# Study notes: a nanobody against a PqqD family protein from Nostocales

A tyrosine on one strand of the target is the landmark of this site. Three neighbouring side chains of the starting binder rest on it. The target is a PqqD family protein from Nostocales, and the binder is a nanobody, numbered sequentially along its chain.

Target sequence: MNQVTSILNQKLSIPENVLAQELNGEIVILNMDSETYYSLNSVGSRIWQLLANSENVETAMQQLLQIYLVDETALLRDVTEFVKELSKEELLISYDSQELEEESLL
Starting binder sequence: QVQLVESGGGLVQAGGSLRLSCAASGSTSTLLSMGWYRQAPGKERELVAAIDFIPDTTYYADSVKGRFTISRDNAKNTVYLQMNSLKPEDTAVYYCAALKSKLGLYYWGQGTQVTVSS

Predicted structure:
Amino acid sequence: MNQVTSILNQKLSIPENVLAQELNGEIVILNMDSETYYSLNSVGSRIWQLLANSENVETAMQQLLQIYLVDETALLRDVTEFVKELSKEELLISYDSQELEEESLL
Amino acid sequence: QVQLVESGGGLVQAGGSLRLSCAASGSTSTLLSMGWYRQAPGKERELVAAIDFIPDTTYYADSVKGRFTISRDNAKNTVYLQMNSLKPEDTAVYYCAALKSKLGLYYWGQGTQVTVSS
């Protein structure tokens, strides 16, 4: 089983019930279903939007490595945990999102 | 899935004190920091004070240094903001925020009103 390879091929999107507004270089987020507010700082905002607007996670990673001077293995670990946290809060979904939705029971 | 509940707001005369509390619940073991922001009507939200959990470090806005103190009780997953020598310009809704991800994911409370009368 290769969890890293599986995430790289995922295409992610922002659910329609998630409202986002840019404010002072940050994004303020409301999940309308949970009525929970979040925000992302400028780095997290860029990563979230890039993940949602890229062909797949691998493409987003390639762009992030061009923007930031960071080790690829460290970036992949951090992005993987970020995707996991955002999916748990239903701020990202994949086209194979059925497995991620099962973890939302937490 | 972190929920933040603020308390302790209210009406106070200038020069007075208030203590705000923010209780965090849910999956809190991986929180990286907590803090307080405020927003007055028609103004932008601004940081007031924050505490990082590792390392245990505090930060304050210049406008509140020496007057406000942030602290935490790890056993209760609660942070406090002691506000002394309050001024009318401290009037705002105060929001608790918690950081859960190195990449900047914050959770927010519903806010508590602080009103300082002259």

The landmark is the target's Y38. On its strand, S39 and L40 follow it, and then N41 in a loop. Beside them lie helices carrying greasy I47, V79, F82 and L86, and acidic D78, E85 and E89. The binder meets this surface mainly with its third loop, CDR3, from K100 to Y107, and with W108 just after it.

Structures and outcomes alike are computed: a model predicts each interface and judges the change in binding, and nothing here is measured. Each round mutates the best design so far, and a variant replaces that design only if its predicted binding is better.

1. Q: Two CDR3 mutations come together, S101D and G104S. In the starting design S101 only grazes the target's F82, while G104 pairs backbone to backbone with N41. Is binding to the target worse or better with S101D and G104S?
A: Worse, the model predicts, so the starting design stays the best so far. Neither new residue settles into a reliable position, so no new contacts can be read. One possible reason is that D101 brings a charge close to greasy F82, but the pair does not show which mutation does the harm.

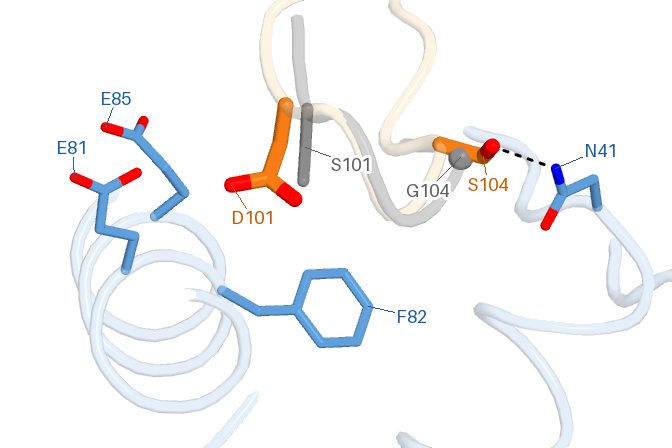
Close-up of S101D and G104S, with the old side chains gray, the new ones orange and the target's N41, E81, F82 and E85 blue. Only one of the repeated predictions is pictured each time, with dashes for its possible hydrogen bonds; the discussion ignores those that don't recur across predictions.

2. Q: L103 in CDR3 packs against I47, D78, V79 and F82 and pairs its backbone with G44. Y107, at the loop's far end, packs on Y38 and E89 and hydrogen-bonds to E89. Classify the effect of L103T plus Y107F on interface affinity: enhancing, neutral, or detrimental?
A: Detrimental, by prediction, and the starting design is kept. The model places neither new residue with confidence. Threonine is smaller and more polar than leucine, so it probably offers less to the greasy helix residues. Y107F may contribute too.

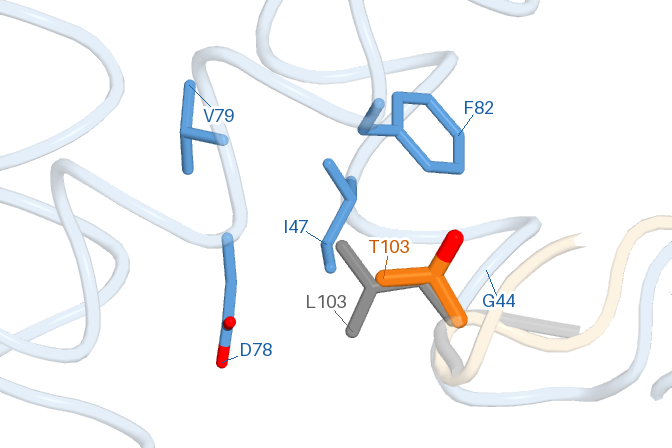
Close-up of L103T, with the target's G44, I47, D78, V79 and F82.

3. Q: G104N replaces the glycine whose backbone pairs with N41, and Y107R replaces the tyrosine that touches Y38 and E89. With both mutations, is binding to the target tightened or loosened?
A: Tightened, and by a large margin, in the model's estimate. This variant becomes the best design so far. N104 now packs on N41, and R107 lies on T36 and Y38. At the binder's first residues, Q1 pairs its backbone with K88 and packs on E89, and V2 makes a backbone hydrogen bond to E89. These added contacts probably help, though L103 no longer packs on D78. The credit stays shared for now.

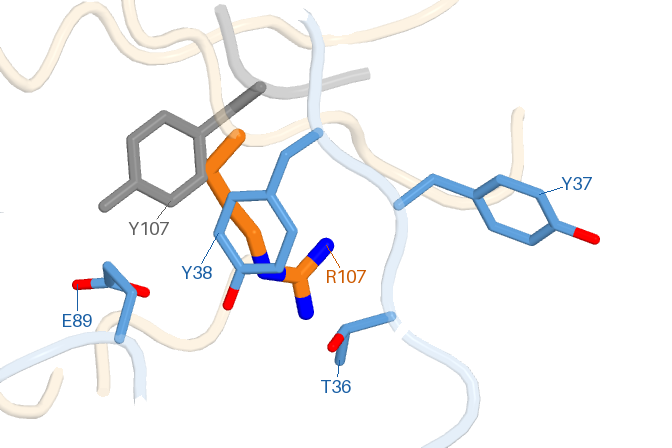
Close-up of Y107R, with the target's T36, Y37, Y38 and E89.

4. Q: S27, in the first loop (CDR1), comes only lightly near K88. What does S27Q do to the binder's affinity for the target?
A: Nothing meaningful; predicted affinity holds about steady, and the mutation is not carried forward. Q27 does pack on K88, but a longer polar chain beside a lysine seems to add little.

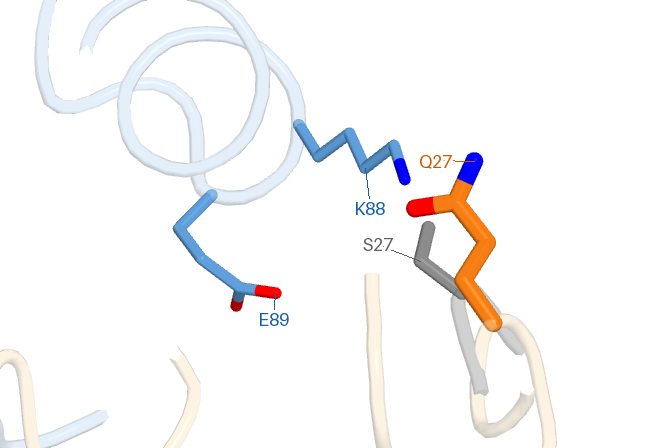
Close-up of S27Q, with the target's K88 and E89.

5. Q: L103F and L105Y swap two CDR3 leucines for aromatic residues. L103 packs on I47 and F82; L105 packs on Y38, L40, E85 and L86. If both were adopted, would they be worth keeping for binding purposes?
A: No, predicted binding declines sharply with them, and the best design so far stands. Neither aromatic residue gets a dependable placement. Tyrosine at 105 brings extra bulk and a polar hydroxyl to a mostly greasy spot, which may be part of the trouble, but this round cannot separate the two.

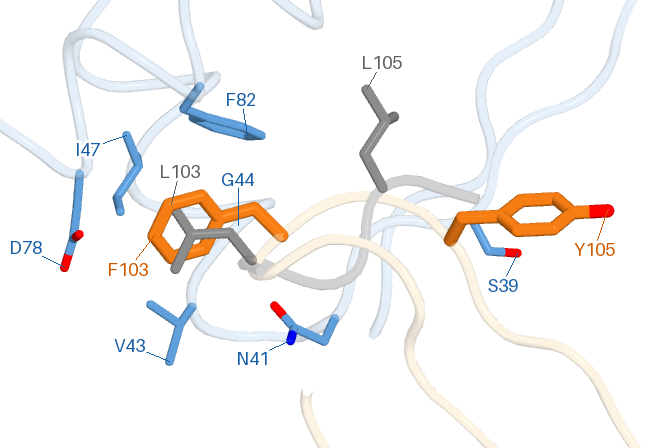
Close-up of L103F and L105Y, with the target's S39, N41, V43, G44, I47, D78 and F82.

6. Q: T30 in CDR1 hydrogen-bonds to E85, and L103 packs on I47 and F82. What is the net effect on binding when the best design so far is altered to give the T30K, L103T variant?
A: A large net loss in predicted binding, so nothing is carried forward. The model is unsure where both new residues sit. A lysine might be expected to suit acidic E85, so the weaker greasy contact of threonine at 103 is the likelier culprit, as in round 2. That remains an inference from paired mutations.

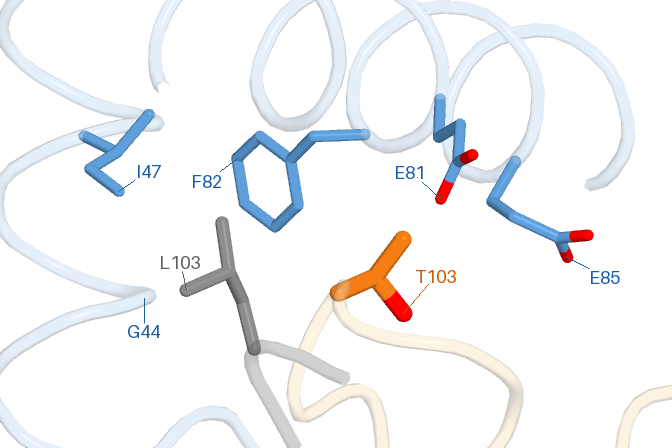
Close-up of L103T, with the target's G44, I47, E81, F82 and E85.

7. Q: S27Y enlarges the CDR1 serine that sits lightly near K88, and Y106Q replaces a CDR3 tyrosine whose backbone pairs with S39. Is binding to the target better or worse with this pair?
A: Much worse, according to the model, and the best design so far is unchanged. Neither replacement has a trustworthy position, so the contacts do not explain the loss. Glutamine lacks tyrosine's aromatic ring, which may matter, but S27Y could share the blame.

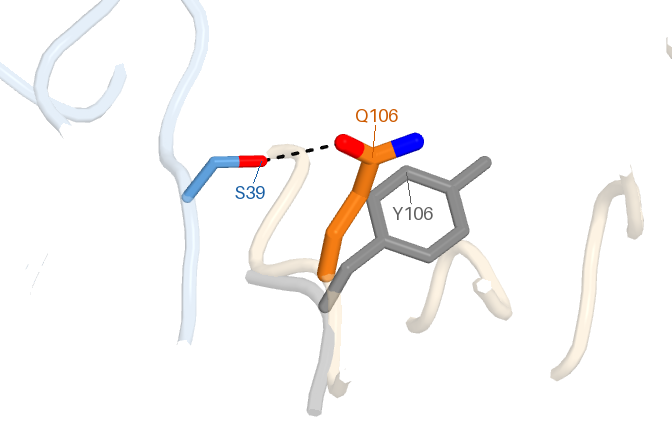
Close-up of Y106Q, with the target's S39.

8. Q: N104G removes the asparagine that packs on N41 and restores the original glycine. Classify its effect on interface affinity: enhancing, neutral, or detrimental?
A: Enhancing, by prediction, and this variant becomes the best design so far. G104 now only skims S39, L40 and N41. L103 packs on D78 again, while Q1 loses its backbone pairing with K88. Having no side chain to accommodate may let the loop settle more easily. The round also untangles round 3: this design differs from the start only by Y107R, so that mutation accounts for a predicted gain without help from N104.

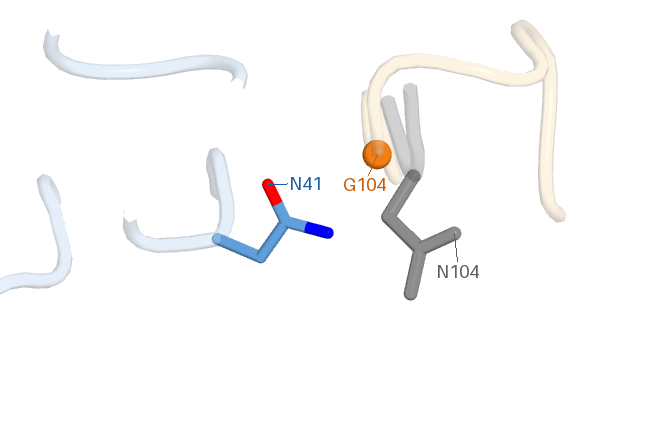
Close-up of N104G, with the target's N41.

9. Q: K100 forms salt bridges with E85 and E89 and packs on E89, while R107 packs on T36 and Y38. With K100L and R107V, both positive charges go. Is binding to the target tightened or loosened?
A: Tightened, the model expects, and the pair is carried forward as the best design so far. L100 still packs on E89, V107 packs on Y38, and S101 now packs on E85. Losing salt bridges might seem costly, but charged groups must shed water to form them, so the price may be small. Which mutation helps more is unknown.

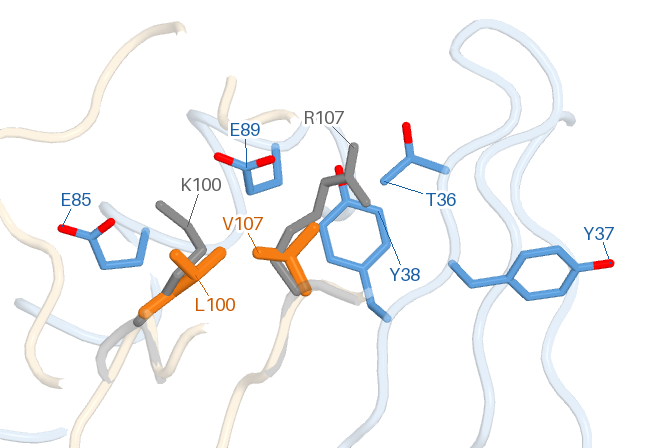
Close-up of K100L and R107V, with the target's T36, Y37, Y38, E85 and E89.

10. Q: T57, in the second loop (CDR2), has no steady contact with the target. L103 packs on I47, D78 and F82 and pairs its backbone with G44. What do T57S and L103F do to the binder's affinity for the target?
A: Nothing meaningful; predicted affinity is about the same, and the best design so far stays. F103 packs on I47, D78, V79 and F82 but loses the pairing with G44. S101 shifts its packing from E85 to F82, and L105 loses E85. Phenylalanine is greasy like leucine, so its added packing may offset what is lost.

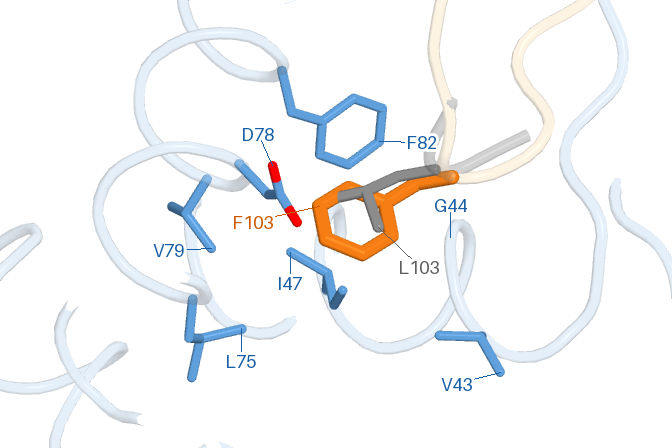
Close-up of L103F, with the target's V43, G44, I47, L75, D78, V79 and F82.

11. Q: L103Y and G104L change neighbours that pair their backbones with G44 and N41 respectively; L103 also packs on I47, D78 and F82. If both were adopted, would they be worth keeping for binding purposes?
A: No, binding is predicted to decline badly, and neither is kept. Y103 packs on the same three residues and L104 packs on N41, but both backbone pairings vanish. F103 loses the G44 pairing at little predicted cost, so the greasy side chain placed at 104 beside polar N41 may be the larger problem.

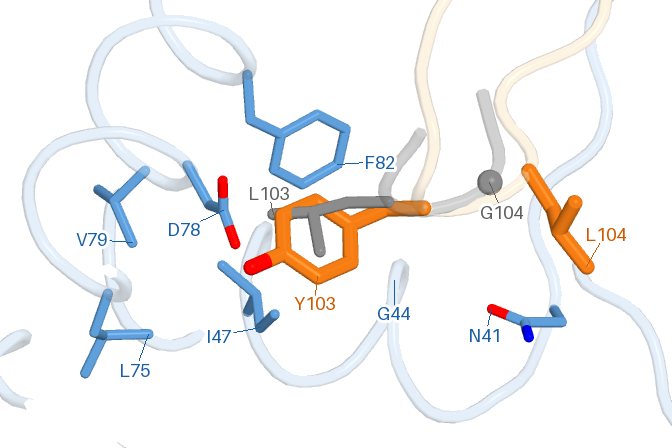
Close-up of L103Y and G104L, with the target's N41, G44, I47, L75, D78, V79 and F82.

12. Q: L100 packs on E89, and Y106 pairs its backbone with S39. What is the net effect on binding when the best design so far is altered to give the L100Y, Y106E variant?
A: A large net loss, by prediction, and the design is not adopted. Locally the contacts look richer: Y100 packs on E85 and E89 and hydrogen-bonds to E89, while E106 keeps its backbone pairing and adds a hydrogen bond to S39. Elsewhere, T30 and S101 lose E85, and G104 loses its pairing with N41. Those losses probably outweigh the gains.

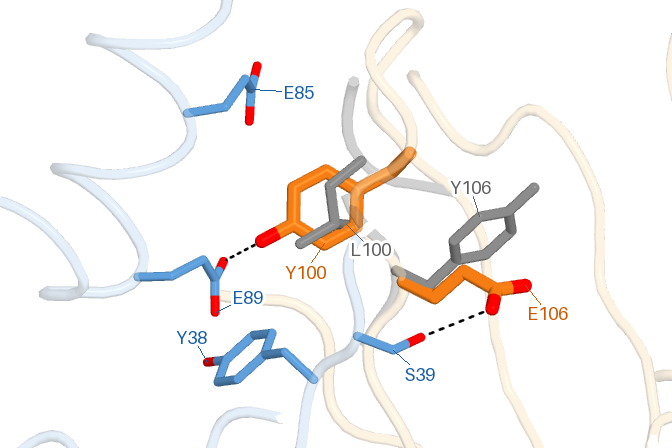
Close-up of L100Y and Y106E, with the target's Y38, S39, E85 and E89.

13. Q: Y106F takes away only the hydroxyl of a tyrosine whose listed contact is the backbone pairing with S39. Is binding to the target worse or better with it?
A: Neither; predicted binding is about unchanged, and Y106 stays. F106 keeps the same pairing and an aromatic ring, so the hydroxyl appears to matter little.

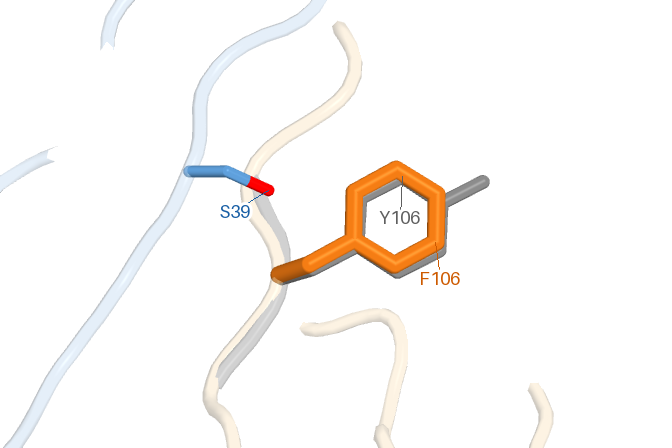
Close-up of Y106F, with the target's S39.

14. Q: Y106F returns, now with V107I, which alters the valine packed on Y38. Classify the effect on interface affinity: enhancing, neutral, or detrimental?
A: Neutral, in the model's view, so the best design so far is retained. F106 keeps the pairing with S39, and I107 packs on T36 as well as Y38. Isoleucine is only slightly larger than valine and just as greasy, which fits the small change.

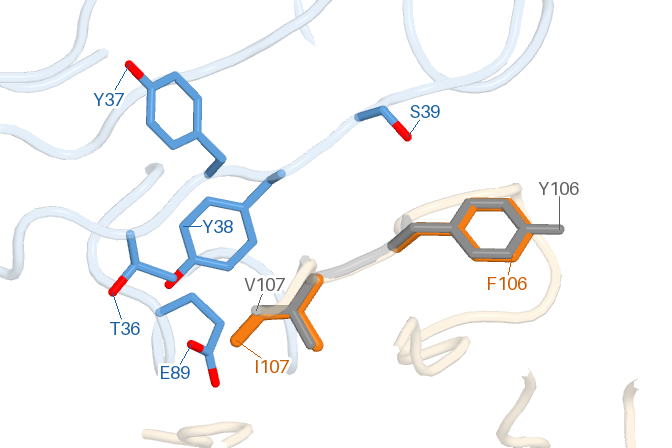
Close-up of Y106F and V107I, with the target's T36, Y37, Y38, S39 and E89.

15. Q: S101 packs on E85 and V107 on Y38. With S101F and V107Y, the second of which restores the starting residue, is binding to the target tightened or loosened?
A: Loosened, and heavily, by the model's reckoning; neither mutation is kept. Both aromatic residues lack a settled position. A large greasy ring at 101 may sit poorly near acidic E85, but the tyrosine at 107 could be equally responsible.

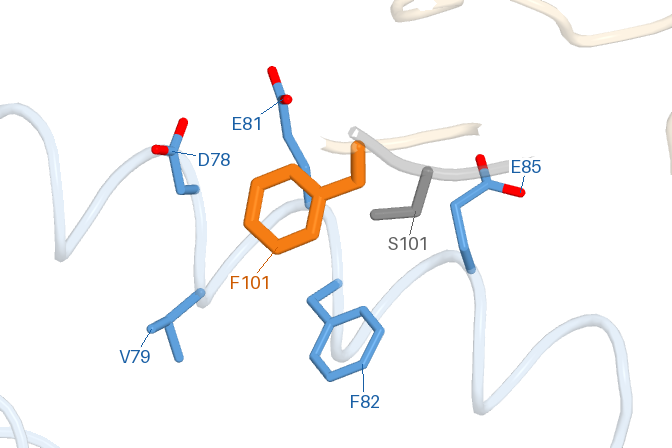
Close-up of S101F, with the target's D78, V79, E81, F82 and E85.

16. Q: S101A trims the serine packed on E85, and G104E replaces the glycine paired with N41. What do they do to the binder's affinity for the target?
A: They lower it greatly, the model predicts, and the best design so far holds. A101 packs on F82 and E85, E104 packs on and hydrogen-bonds to N41, and L100 reaches Y38. But L103 loses both its pairing with G44 and its packing on D78. A bulky, charged residue in place of glycine may disturb its neighbour, though S101A is not cleared.

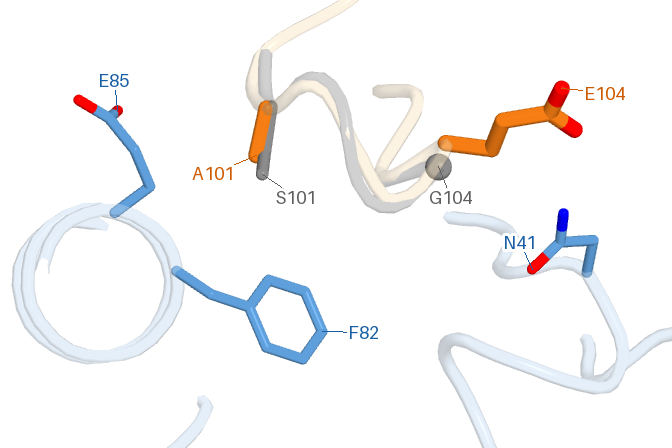
Close-up of S101A and G104E, with the target's N41, F82 and E85.

The overall best is the design adopted in round 9. It differs from the start by K100L and Y107V, and its predicted binding is far better.

Final binder sequence: QVQLVESGGGLVQAGGSLRLSCAASGSTSTLLSMGWYRQAPGKERELVAAIDFIPDTTYYADSVKGRFTISRDNAKNTVYLQMNSLKPEDTAVYYCAALLSKLGLYVWGQGTQVTVSS

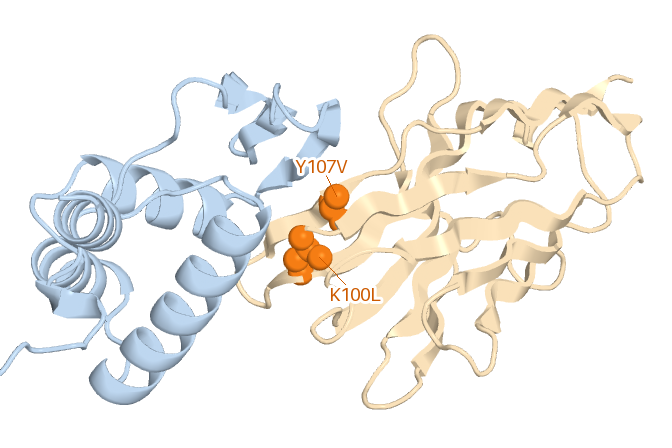
The whole final complex, with the target pale blue, the binder pale orange and the side chains that differ from the start shown as orange spheres.

What does this target want from a binder? The predictions favor a greasy, closely paired CDR3. Position 103 wants a greasy side chain for I47 and F82: leucine serves, phenylalanine seems tolerated, and threonine and tyrosine appear only in losing pairs. Position 105 keeps leucine against Y38, L40 and L86; tyrosine there is tried once, in a losing pair. Position 104 favors glycine beside N41. Its advantage over asparagine is shown alone, while serine, leucine and glutamate appear only in pairs that lose.

At 107, valine or isoleucine suits Y38, arginine improves on the starting tyrosine, and aromatic residues are best avoided, with some doubt because partners changed too. At 106, an aromatic residue is the safe choice, with or without its hydroxyl; glutamine and glutamate fare badly in company. Leucine works at 100 despite the acidic neighbours, and serine is the safest choice seen at 101. Outside CDR3, T30 is worth keeping for its hydrogen bonds to E85 and K88, and W108, never mutated here, holds Y37 and S39. Above all, the predictions warn against buying one new side-chain contact at the expense of the loop's backbone pairings.